A tyrosine, set among acidic and hydrophobic side chains on a helical face, is the landmark of this site on a toxin from a Rhizobiaceae bacterium. The binder is an antibody Fv. All structures here are models, so every effect on binding is computed rather than measured.

Target: MARYRLSRIADQKIESIYEYSILRFGEAQADSYFLGLHDLFELLASNPLMGQEEPELGDGIRRFLYEAHIVFYRPMSDGVLILDLKGVRQR

Starting design: VH: EVQLQQSGPGLVKPSQTLSLTCAISGDSVSRVAVSWNWIRQSPSRGLEWLGRTYYTTKWNNDYAVSVKSRITINPDTSKNQFSLQLNSVTPEDTAVYYCARARKKVIGRRFYYTIDVWGQGTMVTVSS VL: QAVVTQPASVSGSPGQSITISCTGTSSDVGLLDGVSWYQQHPGKAPKLIIYEVDKRPSGISYRFSGSKSGNTASLTISGLQAEDEANYYCSSNQIPISFGGGTKVTVL

Predicted complex (target, then binder):
Amino acid sequence: MARYRLSRIADQKIESIYEYSILRFGEAQADSYFLGLHDLFELLASNPLMGQEEPELGDGIRRFLYEAHIVFYRPMSDGVLILDLKGVRQR
Amino acid sequence: EVQLQQSGPGLVKPSQTLSLTCAISGDSVSRVAVSWNWIRQSPSRGLEWLGRTYYTTKWNNDYAVSVKSRITINPDTSKNQFSLQLNSVTPEDTAVYYCARARKKVIGRRFYYTIDVWGQGTMVTVSS
Amino acid sequence: QAVVTQPASVSGSPGQSITISCTGTSSDVGLLDGVSWYQQHPGKAPKLIIYEVDKRPSGISYRFSGSKSGNTASLTISGLQAEDEANYYCSSNQIPISFGGGTKVTVL
């Protein structure tokens, strides 16, 4: 079974974004967004090459847009490693 | 570093109300995506979750079925604390009581609530 | 009706590896995906040692590791030491939160 894992950076950012989303939009909307985000992580694990290559950030790094966030990840032998998330207007 | 400091009496008479307080340092009782829990431990029942309070855009509570008719857990945002009140106690309520923080996380298609910080514990004896 | 079960005791000699099981009582395959493990020495509060199956909090020895297969989660203590003698609890971490009955680890 293909699996996804979160880097420490990605895990911490997901937590922070989730907290912000609860305060801004309420728990129901935040929950729905983050359930969908984890569905994307499972999809990426099953299809590691579906994201766009991002060679400027490092060899093997790919990106995929999910609604308000860009997911950065690296394919692995048994799935993907989620490296980071950035808001679509974040530099 | 988050720390939980418990206070309250260690001896309560049957039929009275057990009342404990948990003071939070290094975090806020109103922090979202966490919950503030009470757990008790006795030789006969082991670790037993009693309930929680937590903030979203409003305050919410969940209580264990076994104590739901007798328990109240309240936040106190001005003191950064939360409390336990357990009414009509009997000797069966004798236990060590812990307050605890749990973090809410998504894994797969479900939510999980991991206790990551525990208070020091308060031994409560219910006896005449 | 326990949500998870654990063996009552496990023993090992210093330097050995031991494994403690935490088995769900239902066929719910997702039950233990968020499992955590707690260590409790006598007179002390429980301490989180493993969360989300296999993650180690900062400050927890690499000798502690976790895994999951189907409806059973496992805590492994390698290089067993005297201070590992304690009670160990798993939790499925669903609301209502449920703990296993605990496993007493004895170092021989």

Numbering is sequential along each chain. Antibody residues carry HC (heavy chain) or LC (light chain), and unprefixed residues belong to the toxin.

That tyrosine, Y18, initially touches HC A33 and HC K104. Nearby, HC V32 rests against E19, I22 and L23, and HC F111 against D31 and L35, while basic residues in CDR-H1 and CDR-H3 pair with the surrounding carboxylates. Each mutant is built on, and compared with, the incumbent, the best design so far.

## HC 105 and 107

HC K105R/I107V outperforms the starting design in silico and becomes the incumbent. In CDR-H3, HC R105 keeps the lysine's salt bridge to D11, while HC 107 makes no lasting contact with either side chain. Arginine's broad guanidinium may suit the carboxylate better, though the unchanged contacts cannot establish that.

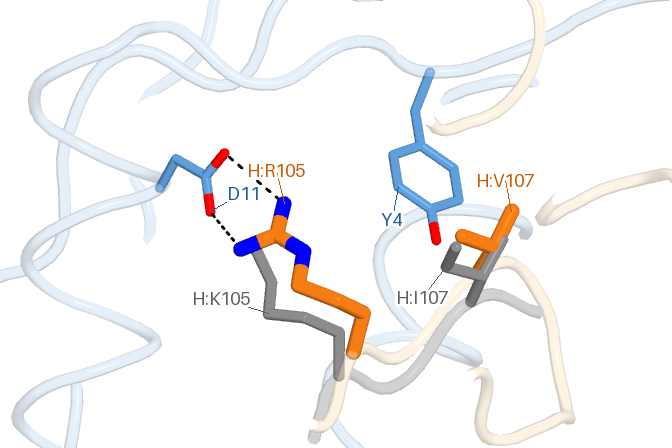
HC K105R/I107V near Y4 and D11, with old side chains gray, new ones orange and toxin residues blue. Each close-up shows one of several predicted models, with close polar atoms joined by dashes; only those that persist from model to model count as bonds in the text.

## HC 57, 106 and 111

HC T57V/V106I/F111L is a far poorer predicted binder. In the incumbent, HC T57 of CDR-H2 grazes I22 and G26, HC V106 lies against H38, and HC F111 covers D31 and L35. The substitutions look conservative, yet the mutant has no reliable pose from which to assign blame.

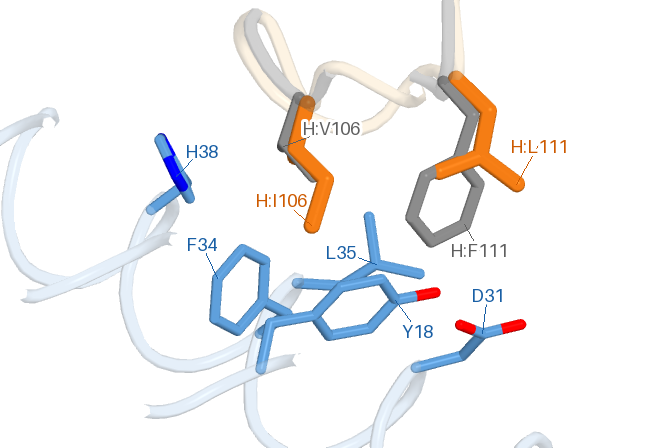
HC V106I/F111L laid onto the incumbent's pose, with Y18, D31, F34, L35 and H38.

## HC 32, 108 and 111

HC V32L/G108L/F111L underperforms badly in silico. It too cannot be placed with confidence. HC G108 normally just brushes Y4, H38 and E42, where a leucine might not fit, but the packing of HC V32 and HC F111 is altered at the same time.

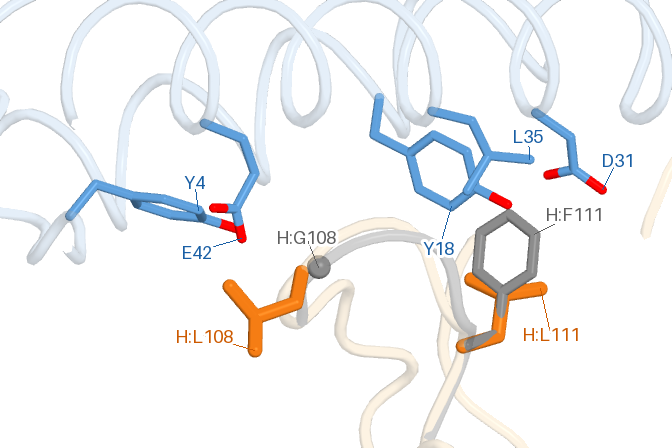
HC G108L/F111L superposed on the incumbent's pose, with Y4, Y18, D31, L35 and E42.

## HC 31 and 57

With HC R31P/T57V, the Fv is a much poorer predicted binder. Its position on the toxin is uncertain. Proline cannot replace HC R31's salt bridges to E15 and E19, and it may distort CDR-H1. However, both mutants carrying HC T57V lack a dependable pose, so losing that hydroxyl beside I22 and G26 could also matter.

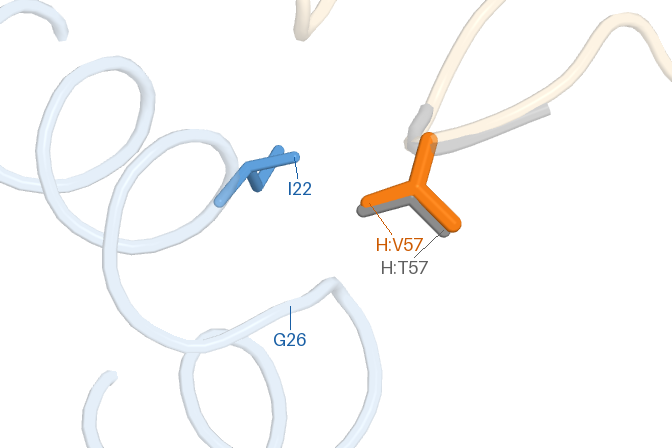
HC T57V laid onto the incumbent's pose, beside I22 and G26.

## HC 33 and LC 55

HC A33L/LC K55R is a far better predicted binder, and both mutations carry forward. Where alanine reaches only Y18, HC L33 spreads across E15, Y18, E19 and I22, apparently filling spare room along the helix. In CDR-L2, LC R55 turns the lysine's glancing contact with D11 into a salt bridge. Y18 also changes partners, losing its hydrogen bond and packing with HC K104 and meeting HC V106. Either mutation, or both, could account for the gain.

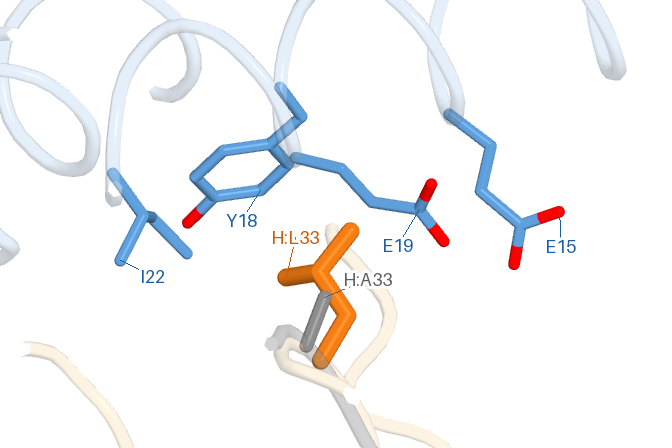
HC A33L with E15, Y18, E19 and I22.

## HC 56 and 110

HC T56H/R110I falls far below the incumbent in silico. The histidine in CDR-H2 adds a hydrogen bond to E27 but gives up the threonine's packing against I22, and HC V106 leaves Y18. HC 110 only skims L35 before and after. The lost packing may outweigh the new bond, and removing a positive charge near this acidic surface may add to the cost.

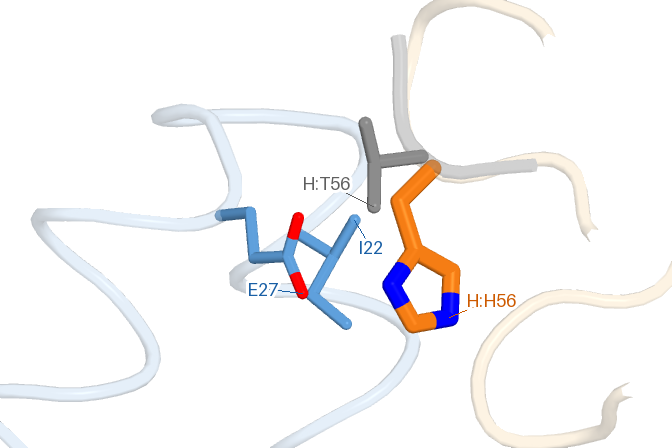
HC T56H beside I22 and E27.

## HC 110 and 111

HC R110K/F111V is a poorer predicted binder. The lysine preserves both the charge and the marginal contact with L35. HC V111, however, loses D31 and scarcely reaches L35, so the likelier explanation is that valine is too short to replace the ring.

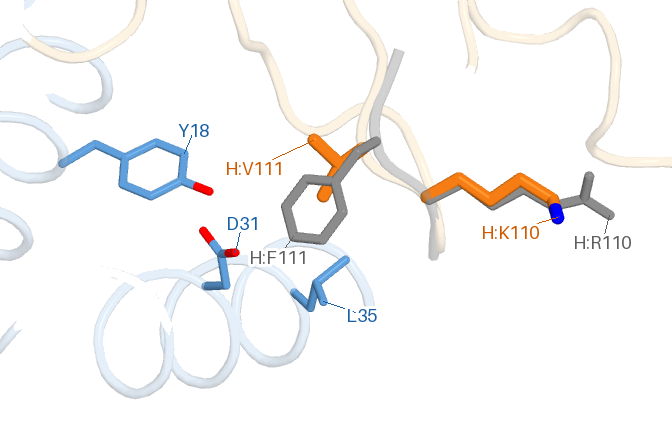
HC R110K/F111V with Y18, D31 and L35.

## HC 31 and 32

In silico, HC R31S/V32I underperforms by a wide margin. Serine forfeits the salt bridges to E15 and E19, and isoleucine holds E19 and I22 but not L23. The disturbance spreads: HC L33 loses I22, HC V106 loses Y18, and HC G108 loses a backbone hydrogen bond to Y4. HC K104 regains its hydrogen bond to Y18, evidently without compensating.

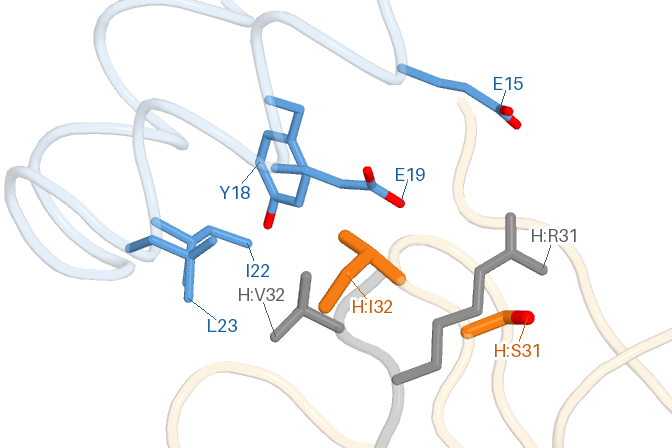
HC R31S/V32I with E15, Y18, E19, I22 and L23.

## HC 109 and 110, LC 30

HC R109H/R110Q/LC G30R outperforms the incumbent in silico and replaces it. HC H109 trades the salt bridge with D39 for a hydrogen bond, still packs there, and adds contact with L35. HC Q110 remains peripheral to L35, and HC T56 slips off I22. In CDR-L1, where glycine made no stable contact, LC R30 pairs with E42. Although CDR-H3 sheds positive charge, the design improves, suggesting that placement matters more than total charge.

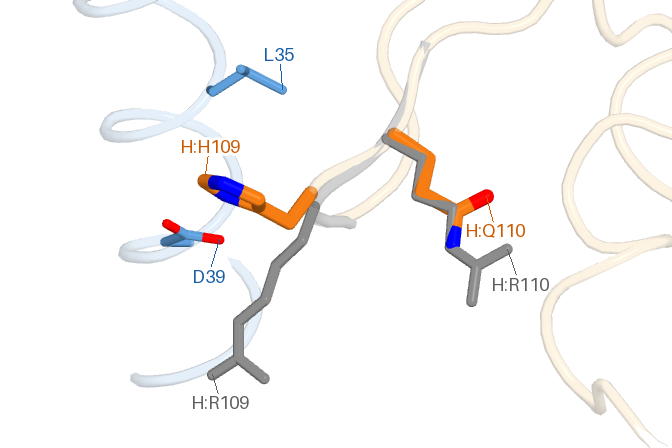
HC R109H/R110Q beside L35 and D39.

## HC 105, LC 54 and 55

HC R105S/LC D54N/R55K is a much poorer predicted binder. D11 loses its salt bridges to both chains, and neutral LC N54 abandons the aspartate's pairing with R3 and R5 on the toxin's strand. HC T56 recovers I22, but HC V106 leaves Y18, and the backbone hydrogen bonds from HC V106 to H38 and HC G108 to Y4 disappear. Together, these charged residues seem to anchor this side of the interface.

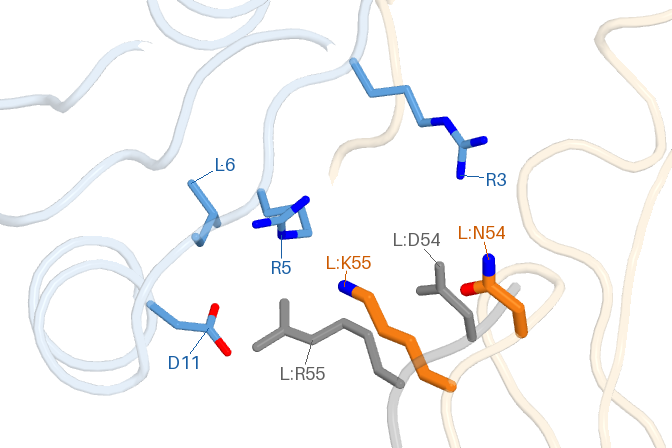
LC D54N/R55K with R3, R5, L6 and D11.

## HC 108 and 111

HC G108A/F111L underperforms in silico. The backbone hydrogen bond at HC 108 moves from Y4 to E42, and HC L111 packs against F34 and L35 instead of D31 and L35. The whole pose shifts: HC V32 exchanges I22 and L23 for E15 and Y18, while HC R31 loses its E19 salt bridge and leans on E15. Small changes in CDR-H3 thus appear able to displace CDR-H1.

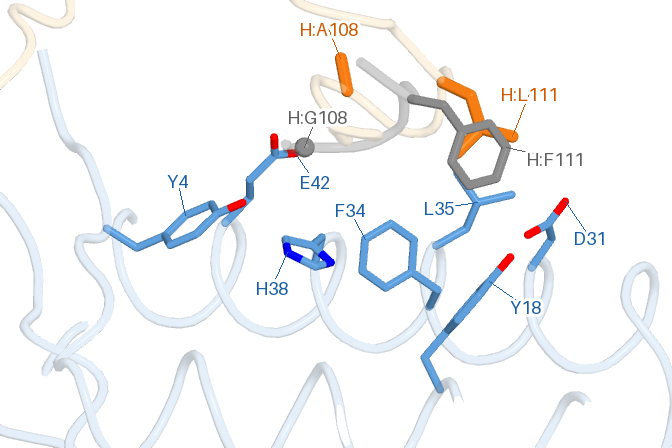
HC G108A/F111L with Y4, Y18, D31, F34, L35, H38 and E42.

## HC 105 and LC 30

The HC R105Y/LC R30T mutant is a poorer predicted binder. Neither neutral replacement holds the toxin, so the arginines' salt bridges to D11 and E42 vanish, a plausible cause. CDR-H1 rearranges too, with HC R31 releasing E19 to pack against E15, HC V32 leaving I22 and L23 for Y18, and HC L33 reaching F34.

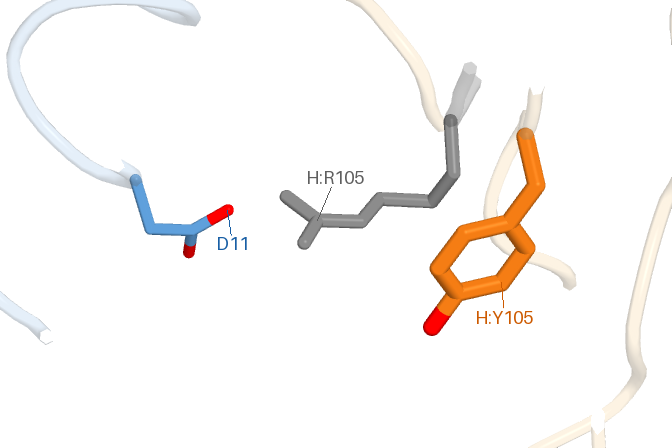
HC R105Y beside D11.

## HC 33, LC 30 and 55

HC L33F/LC R30N/R55E underperforms severely in silico. The phenylalanine keeps E15 and Y18 but swaps E19 and I22 for F34, perhaps fitting the helix less well. LC N30 drops E42, and LC E55 turns from D11, which should repel it, to pair with R3. Despite some new contacts nearby, HC R31 also loses E19, HC V32 loses L23, and HC V106 loses Y18. The ring's own contribution cannot be separated from the charge changes.

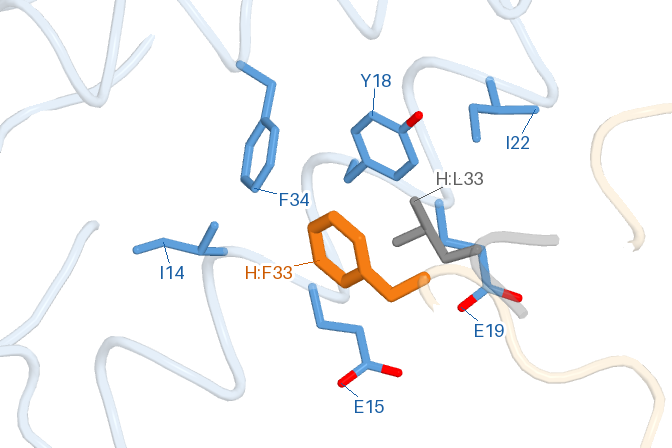
HC L33F with I14, E15, Y18, E19, I22 and F34.

## HC 33 and 111

HC L33V/F111S is a far poorer predicted binder. No trustworthy pose emerges. Shrinking both side chains presumably weakens the leucine's packing around Y18 and the phenylalanine's over D31 and L35 at once.

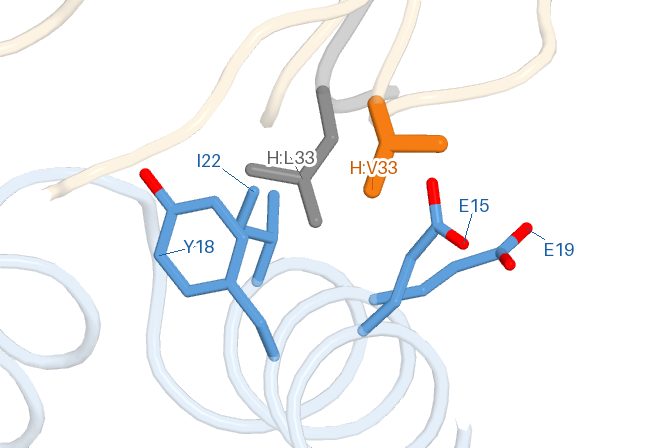
HC L33V superposed on the incumbent's pose, with E15, Y18, E19 and I22.

## HC 105 and 109

HC R105K/H109K underperforms the incumbent in silico. HC K105 still pairs with D11, and HC K109 forms salt bridges to D39 and E42, but the histidine's packing against L35 and D39 is gone. HC V106 loses its backbone hydrogen bond to H38, although it gains F34 and HC T56 regains I22. Close fit may count for more here than added ion pairs.

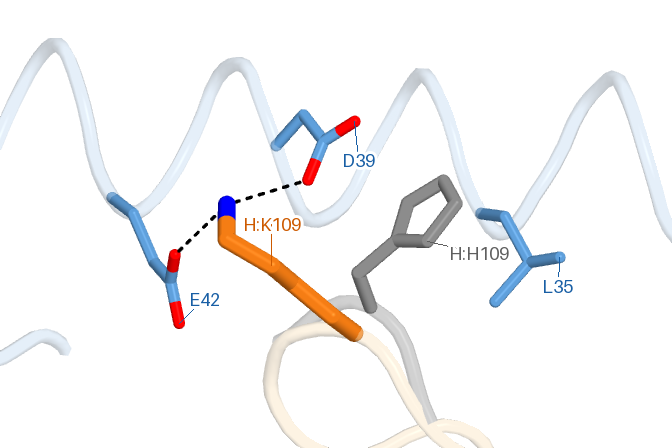
HC H109K with L35, D39 and E42.

## What the toxin wants

The best design combines HC A33L/K105R/I107V/R109H/R110Q with LC G30R/K55R. It is a far better predicted binder than the starting Fv, with a confidently modeled interface.

Final design: VH: EVQLQQSGPGLVKPSQTLSLTCAISGDSVSRVLVSWNWIRQSPSRGLEWLGRTYYTTKWNNDYAVSVKSRITINPDTSKNQFSLQLNSVTPEDTAVYYCARARKRVVGHQFYYTIDVWGQGTMVTVSS VL: QAVVTQPASVSGSPGQSITISCTGTSSDVRLLDGVSWYQQHPGKAPKLIIYEVDRRPSGISYRFSGSKSGNTASLTISGLQAEDEANYYCSSNQIPISFGGGTKVTVL

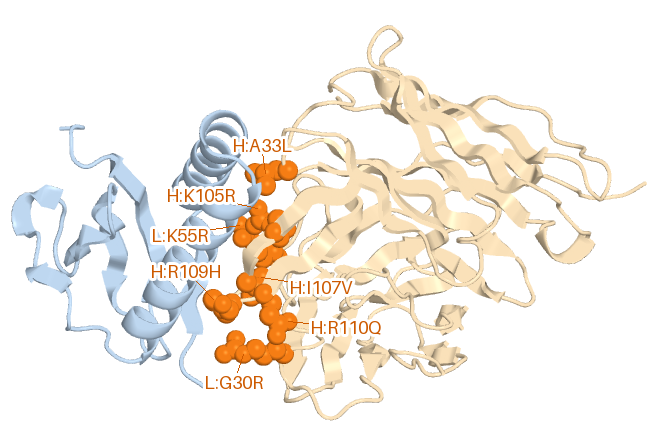
The final complex, with the toxin pale blue, the Fv pale orange and side chains that differ from the start as orange spheres.

Since mutations always came in groups, individual preferences remain inferences. The predictions favor a fitted hydrophobic center: leucine at HC 33 and valine at HC 106 against Y18, valine at HC 32 against I22 and L23, and phenylalanine at HC 111 over L35. Histidine at HC 109 suits the junction of L35 and D39, and glycine at HC 108 permits a backbone hydrogen bond to Y4.

Around that center, the models favor matched charges: HC R31 for E19, HC R103 for E15, HC K104 for E27 and D31, HC R105 and LC R55 for D11, LC R30 for E42, and acidic LC D54 for R3 and R5. They argue against neutralizing those partners, shrinking HC F111, enlarging HC G108 or disturbing HC T56 and HC T57, and against trading established packing for an extra polar contact.